# A nanobody against an archaeal AsnC/Lrp ligand binding domain protein

The target was an archaeal protein annotated as a transcription regulator AsnC/Lrp ligand binding domain-containing protein.

Target sequence: MVNAYSLVSTEPGETSKVYKKIGELKGVKSVEAVAGPYDLIARIEVDSLEKLTRTLFANIRGISGVTNTTTLIVIEIK

Starting nanobody (VHH), numbered sequentially along the chain: QVQLQESGGGLVQAGGSLRLSCAASGSTSSISLMGWYRQAPGKQRELVAVILGGVTDYADSVKGRFTISRDNAKNTVYLQMDSLRPEDTAVYYCNAVILGPPDKNYWGQGTQVTVSS

All structures and outcomes here were computed, so each verdict is a prediction rather than a measured affinity.

## CDR1, CDR2 and the target's helical face

Round 1 made Leu33Thr in the binder's CDR1, and predicted engagement of the target waned. Leu33 had rested against the target's helical residue Phe57, whereas threonine found no stable partner. The binder's Tyr37 and Asn105 picked up contacts, but its Leu47 left target Thr53, and its Asp57 lost hydrogen bonds to target Ser48 and Leu49. The shorter, more polar side chain probably covered the aromatic ring poorly. The starting design remained the running best.

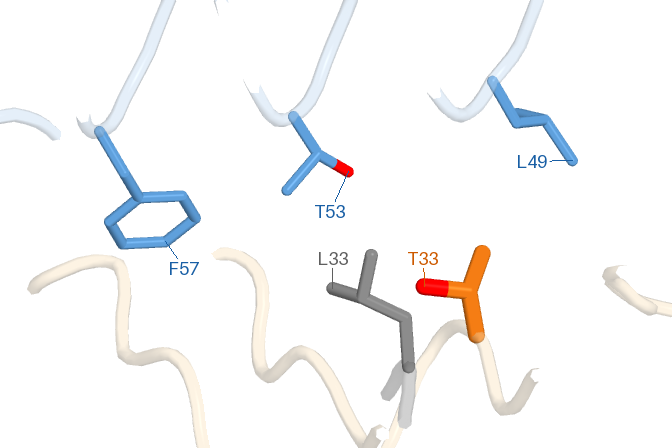
Leu33Thr is shown with the old side chain in gray, the new one in orange and target Leu49, Thr53 and Phe57 in blue. Only one of the repeated predictions is pictured each time, with dashes for its possible hydrogen bonds; the description keeps to bonds found in a majority of the models.

Round 2 combined Leu52Ile in CDR2 with Pro102Lys in CDR3, which by prediction left the binder holding the target far less tightly. Leu52 had lain against target Leu49, and Pro102 against the target's strand residue Asn68. The variant could not be placed reliably, so there were no new contacts to inspect. Either branching close to the backbone at 52 or the loss of a rigid proline could have been responsible, and the pair was dropped.

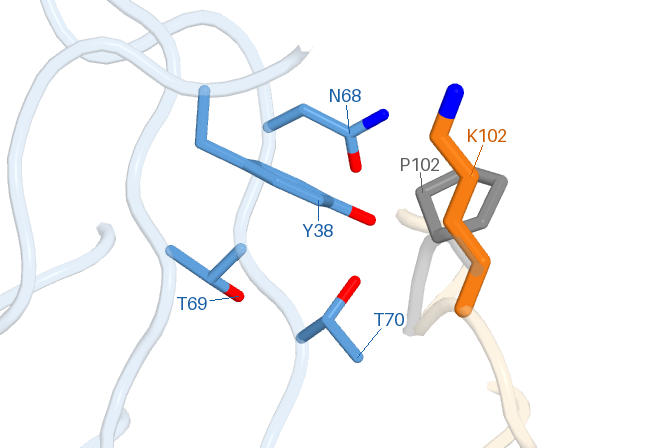
Pro102Lys is shown with target Tyr38, Asn68, Thr69 and Thr70.

Round 3 brought Leu52Phe, which helped predicted binding. Where leucine had reached only target Leu49, phenylalanine spanned both Leu49 and the strand residue Ile73. The binder's Val55 also settled against Leu49, although its Leu99 gave up Ile73 and its Asp57 lost the hydrogen bond to target Ser48. The longer reach plausibly let one side chain bridge hydrophobic residues on helix and strand. This variant became the running best.

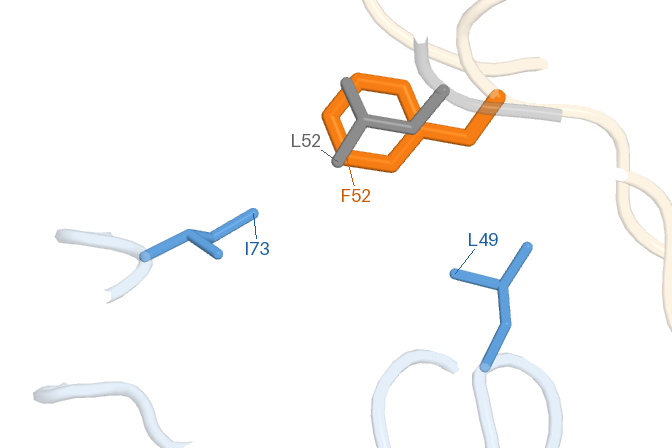
Leu52Phe is shown beside target Leu49 and Ile73.

In the Val55Arg/Tyr58Thr variant of round 4, the modelled association with the target was stronger than in the running best. Both positions lie in CDR2. Val55 had leaned on target Leu49, while arginine only grazed Leu49 and Val2; residue 58 merely brushed target Glu50 before and after. These contacts did not explain the gain, and neither mutation was tested alone. Both were carried forward with Phe52.

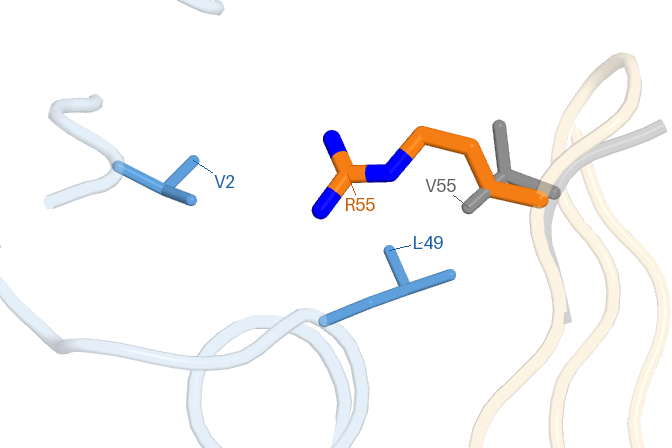
Val55Arg is shown with target Val2 and Leu49.

## The Phe57 patch and the start of the helix

In silico, the affinity of round 5's Leu99Ser variant declined steeply relative to the running best. In CDR3, Leu99 had nestled against target Phe57 and Thr71. Serine traded that packing for a hydrogen bond to the Thr71 backbone, and the binder's framework residue Leu47 lost contact with target Arg54. A new polar bond was apparently poor compensation for uncovering a hydrophobic patch, and leucine was kept.

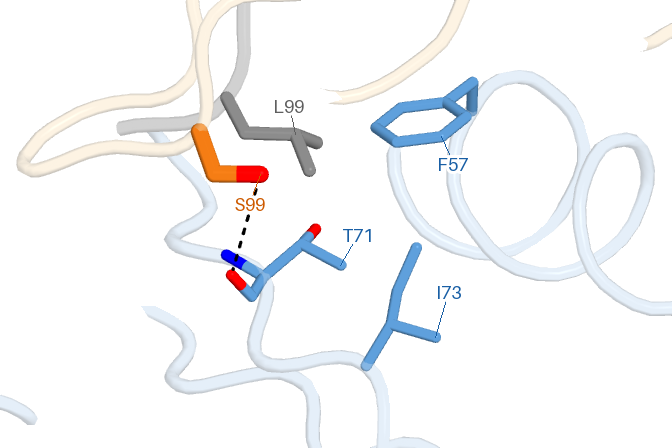
Leu99Ser is shown among target Phe57, Thr71 and Ile73.

With Asp57Ile in round 6, predicted engagement fell sharply. The binder's Asp57, in CDR2, had sat against target Leu49 and Glu50 and hydrogen-bonded to their backbone. Those residues begin a helix, where exposed amide groups make a natural site for a carboxylate. Isoleucine has no side-chain acceptor to offer them, a likely reason for the loss, although the variant gave no trustworthy bound structure in which to check. Asp57 stayed.

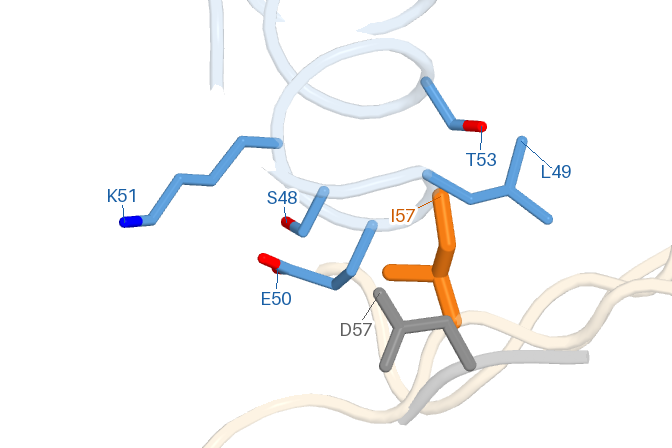
Asp57Ile, laid onto the earlier design's pose, is shown with target Ser48, Leu49, Glu50, Lys51 and Thr53.

Round 7 paired Leu33Phe with Asp103Ala, and the binder was expected to hold the target much less tightly as a result. Leu33 had touched target Phe57. Asp103, in CDR3, had fitted against Phe57 and the target strand from Thr69 to Thr71, pairing backbone to backbone with Thr69 and hydrogen-bonding through its side chain to Thr69 and Thr71. No dependable placement emerged for the variant. Alanine would forfeit those side-chain bonds, and a ring at 33 might crowd the patch, but the effects could not be separated. Neither mutation was retained.

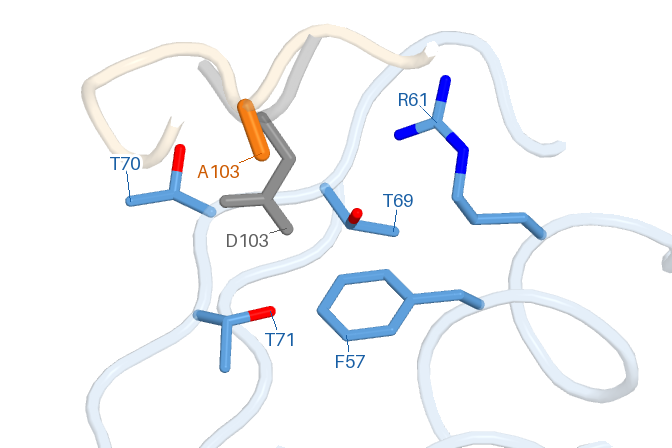
Asp103Ala, superimposed on the earlier design's pose, is shown with target Phe57, Arg61 and Thr69 to Thr71.

## The rim at Arg61

Round 8 turned to Asn105Trp in CDR3, which made little difference to predicted binding. Asparagine had only skimmed target Phe57 and Arg61, while tryptophan lay against both, and the binder's Leu33 and Leu99 gained contact with target Ile73. The added contact brought no evident benefit, so simply filling this space seemed insufficient. The running best kept its asparagine.

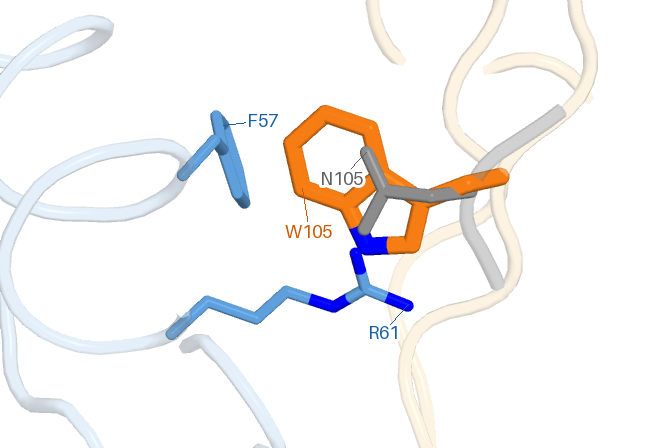
Asn105Trp is shown next to target Phe57 and Arg61.

In round 9's Asn105Glu variant, the computed bond with the target was stronger than in the running best. In place of asparagine's glancing contacts, glutamate lay along target Arg61 and formed a salt bridge with it. The binder's Asp57 also recovered its hydrogen bond to target Ser48, and its Leu99 regained target Ile73. Taken with the tryptophan result, this suggested that a complementary charge mattered more here than bulk. Glu105 joined Phe52, Arg55 and Thr58 in the running best.

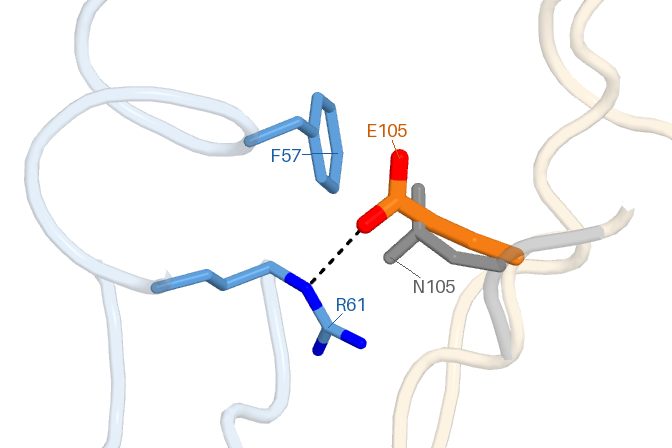
Asn105Glu is shown with target Phe57 and Arg61.

## CDR3 along the threonine-rich strand

Round 10 tried Asp103His, and computed affinity dropped far below that of the running best. Histidine preserved the backbone pairing with target Thr69 and the contact with Phe57, and it added a contact with Arg61 and a backbone hydrogen bond to Asn68. However, aspartate's side-chain bonds to Thr69 and Thr71 vanished, along with its packing on the strand. The binder's Leu99 gained a backbone bond to Thr71, while its Leu47, Val50 and Ala59 each lost a helix contact. The strand seemed to favor a compact carboxylate that could accept bonds from threonine hydroxyls and backbone together. Histidine was not kept.

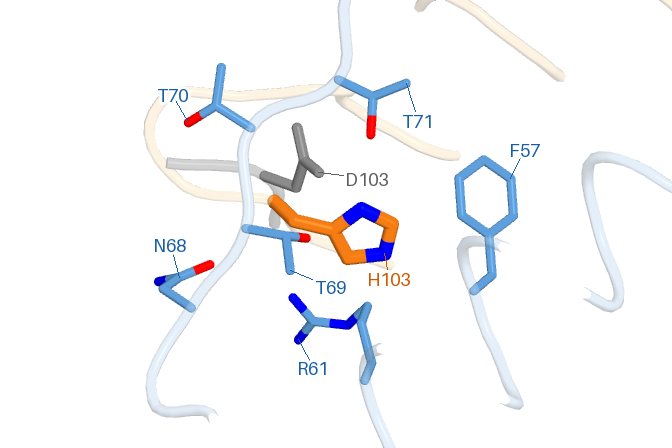
Asp103His is shown with target Phe57, Arg61 and Asn68 to Thr71.

For the Asp103Ser variant in round 11, modelled engagement weakened greatly, and no convincing complex was obtained. Serine is small and can hydrogen-bond, but it is uncharged and shorter than aspartate, so it probably could not reproduce the network with target Thr69 and Thr71. Polarity alone did not appear to be enough, and the running best stood.

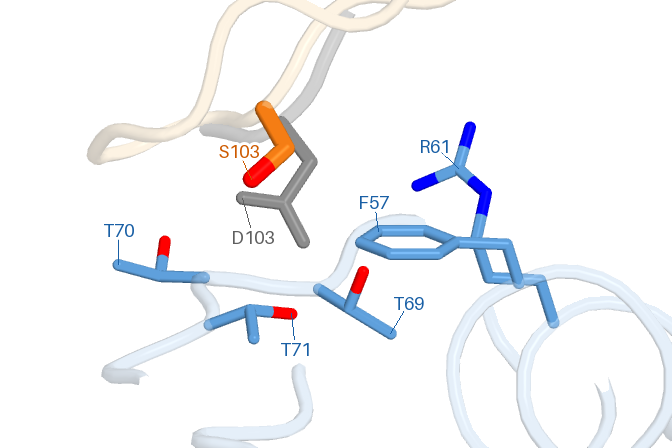
Asp103Ser, laid onto the earlier design's pose, is shown with target Phe57, Arg61 and Thr69 to Thr71.

Pro101Val/Asp103Met, in round 12, was predicted to leave the binder gripping far less tightly. Pro101 had rested on target Thr70, beside the Asp103 network, and the variant's position on the target was too uncertain to interpret. Losing proline may have loosened the loop, and methionine could hardly replace a carboxylate's hydrogen bonds. The result agreed with the other replacements of Asp103, though it did not isolate either mutation. Both were discarded.

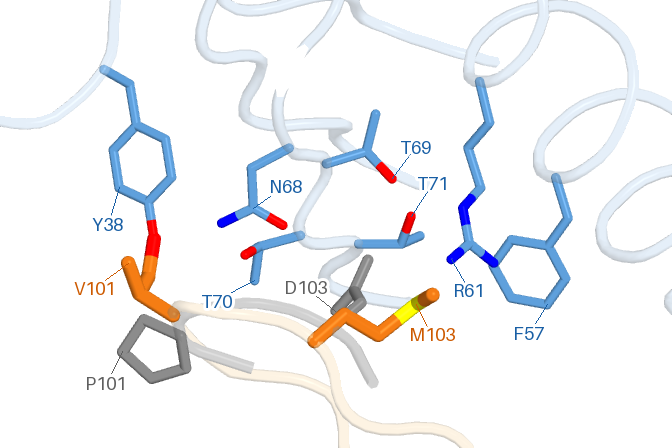
Pro101Val/Asp103Met is shown with target Tyr38, Phe57, Arg61 and Asn68 to Thr71.

Next came Leu99Asn in round 13, which badly hurt predicted binding. Leucine had contacted target Phe57, Thr71 and Ile73, whereas asparagine held on to Thr71 alone. The binder's Phe52 reached target Ile75, but its Leu47 and Ala59 lost target Arg54 and Glu50, respectively. Because asparagine roughly resembles leucine in shape, this result and the earlier serine pointed to a need for hydrophobic character at 99. Leucine remained.

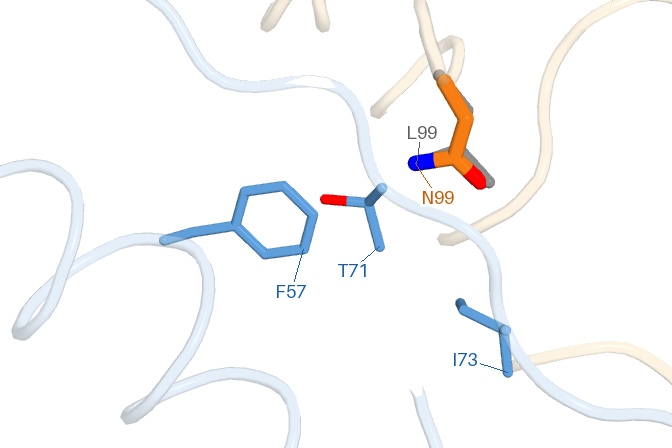
Leu99Asn is shown among target Phe57, Thr71 and Ile73.

## The loops facing Leu49 and Thr70

In the Phe52Arg variant of round 14, the predicted association was about as strong as in the running best. Arginine reached the same target residues as phenylalanine, Leu49 and Ile73, presumably using its long aliphatic stem and flat guanidinium group. The binder's Val50 gained target Glu50, while its Leu33 lost target Phe57. Reach therefore seemed more important than aromaticity at 52. With no advantage to the change, Phe52 was retained.

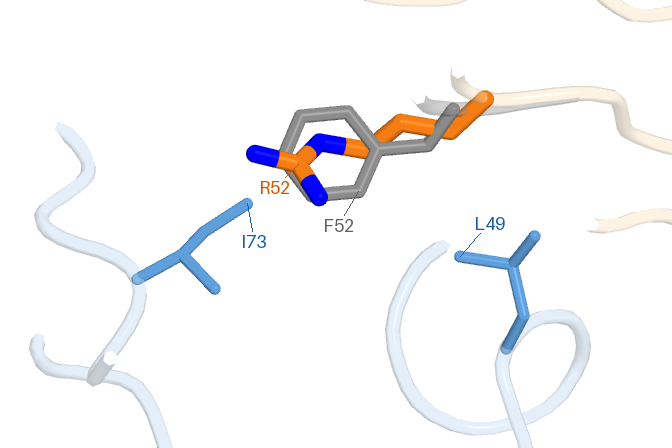
Phe52Arg is shown beside target Leu49 and Ile73.

Round 15 made Gly100Ala in CDR3, and in silico affinity declined relative to the running best. Both residues made only a passing contact with target Thr70, so the contacts offered no explanation. Glycine may have allowed a loop conformation that alanine disfavored, but that was conjecture. Gly100 stayed.

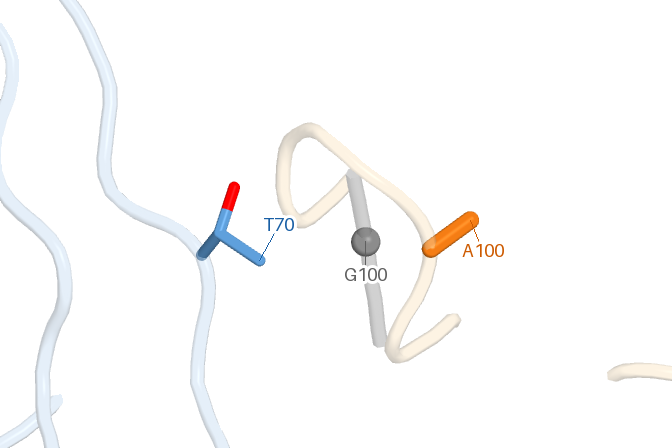
Gly100Ala is shown near target Thr70.

With Asp57Glu in round 16, predicted engagement of the target waned dramatically. Glutamate still hydrogen-bonded to the backbone of target Leu49 and Glu50, but it touched Ser48 without bonding to it and no longer packed against Glu50. The binder's Leu33 and Ala59 also lost target Phe57 and Glu50, respectively. Since the charge was unchanged, the extra methylene probably disturbed how the nanobody sat against the helix. The mutation was dropped.

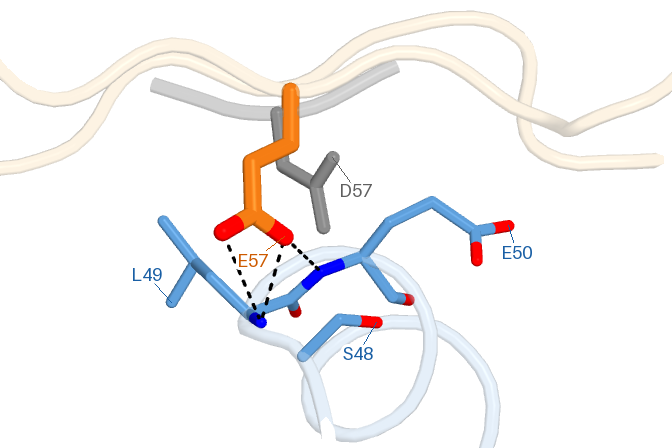
Asp57Glu is shown with target Ser48, Leu49 and Glu50.

## The interface as a whole

The best design overall was the one from round 9, carrying Leu52Phe/Val55Arg/Tyr58Thr/Asn105Glu. It was predicted to bind far better than the starting nanobody, and its interface was modelled with confidence.

Final sequence: QVQLQESGGGLVQAGGSLRLSCAASGSTSSISLMGWYRQAPGKQRELVAVIFGGRTDTADSVKGRFTISRDNAKNTVYLQMDSLRPEDTAVYYCNAVILGPPDKEYWGQGTQVTVSS

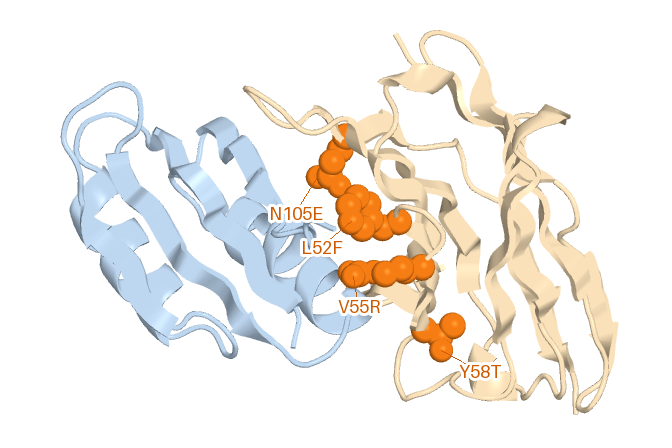
The final complex is shown with the target in pale blue, the binder in pale orange and the side chains that differ from the start as orange spheres.

The predictions favored a binder anchored by two aspartates: Asp57 at the start of the target helix, by Ser48, Leu49 and Glu50, and Asp103 along the target strand at Thr69 to Thr71. Between these anchors they favored hydrophobic cover for target Phe57, supplied by the binder's Leu99, Leu33 and Val97, with its Leu47 and Val50 lying against the helix. Binder position 52 did best with a side chain long enough to span target Leu49 and Ile73, whether phenylalanine or arginine, and position 105 with a glutamate facing target Arg61. The binder's Arg55 and Thr58 were favored as a pair, for reasons that remained unclear.

The changes to avoid, on these predictions, were replacing either aspartate (even with glutamate at 57), putting small polar residues at 33 or 99, and exchanging Gly100 for alanine. Extra contact alone promised little, and matching each side chain's length and chemistry to its patch of the target appeared to count for more.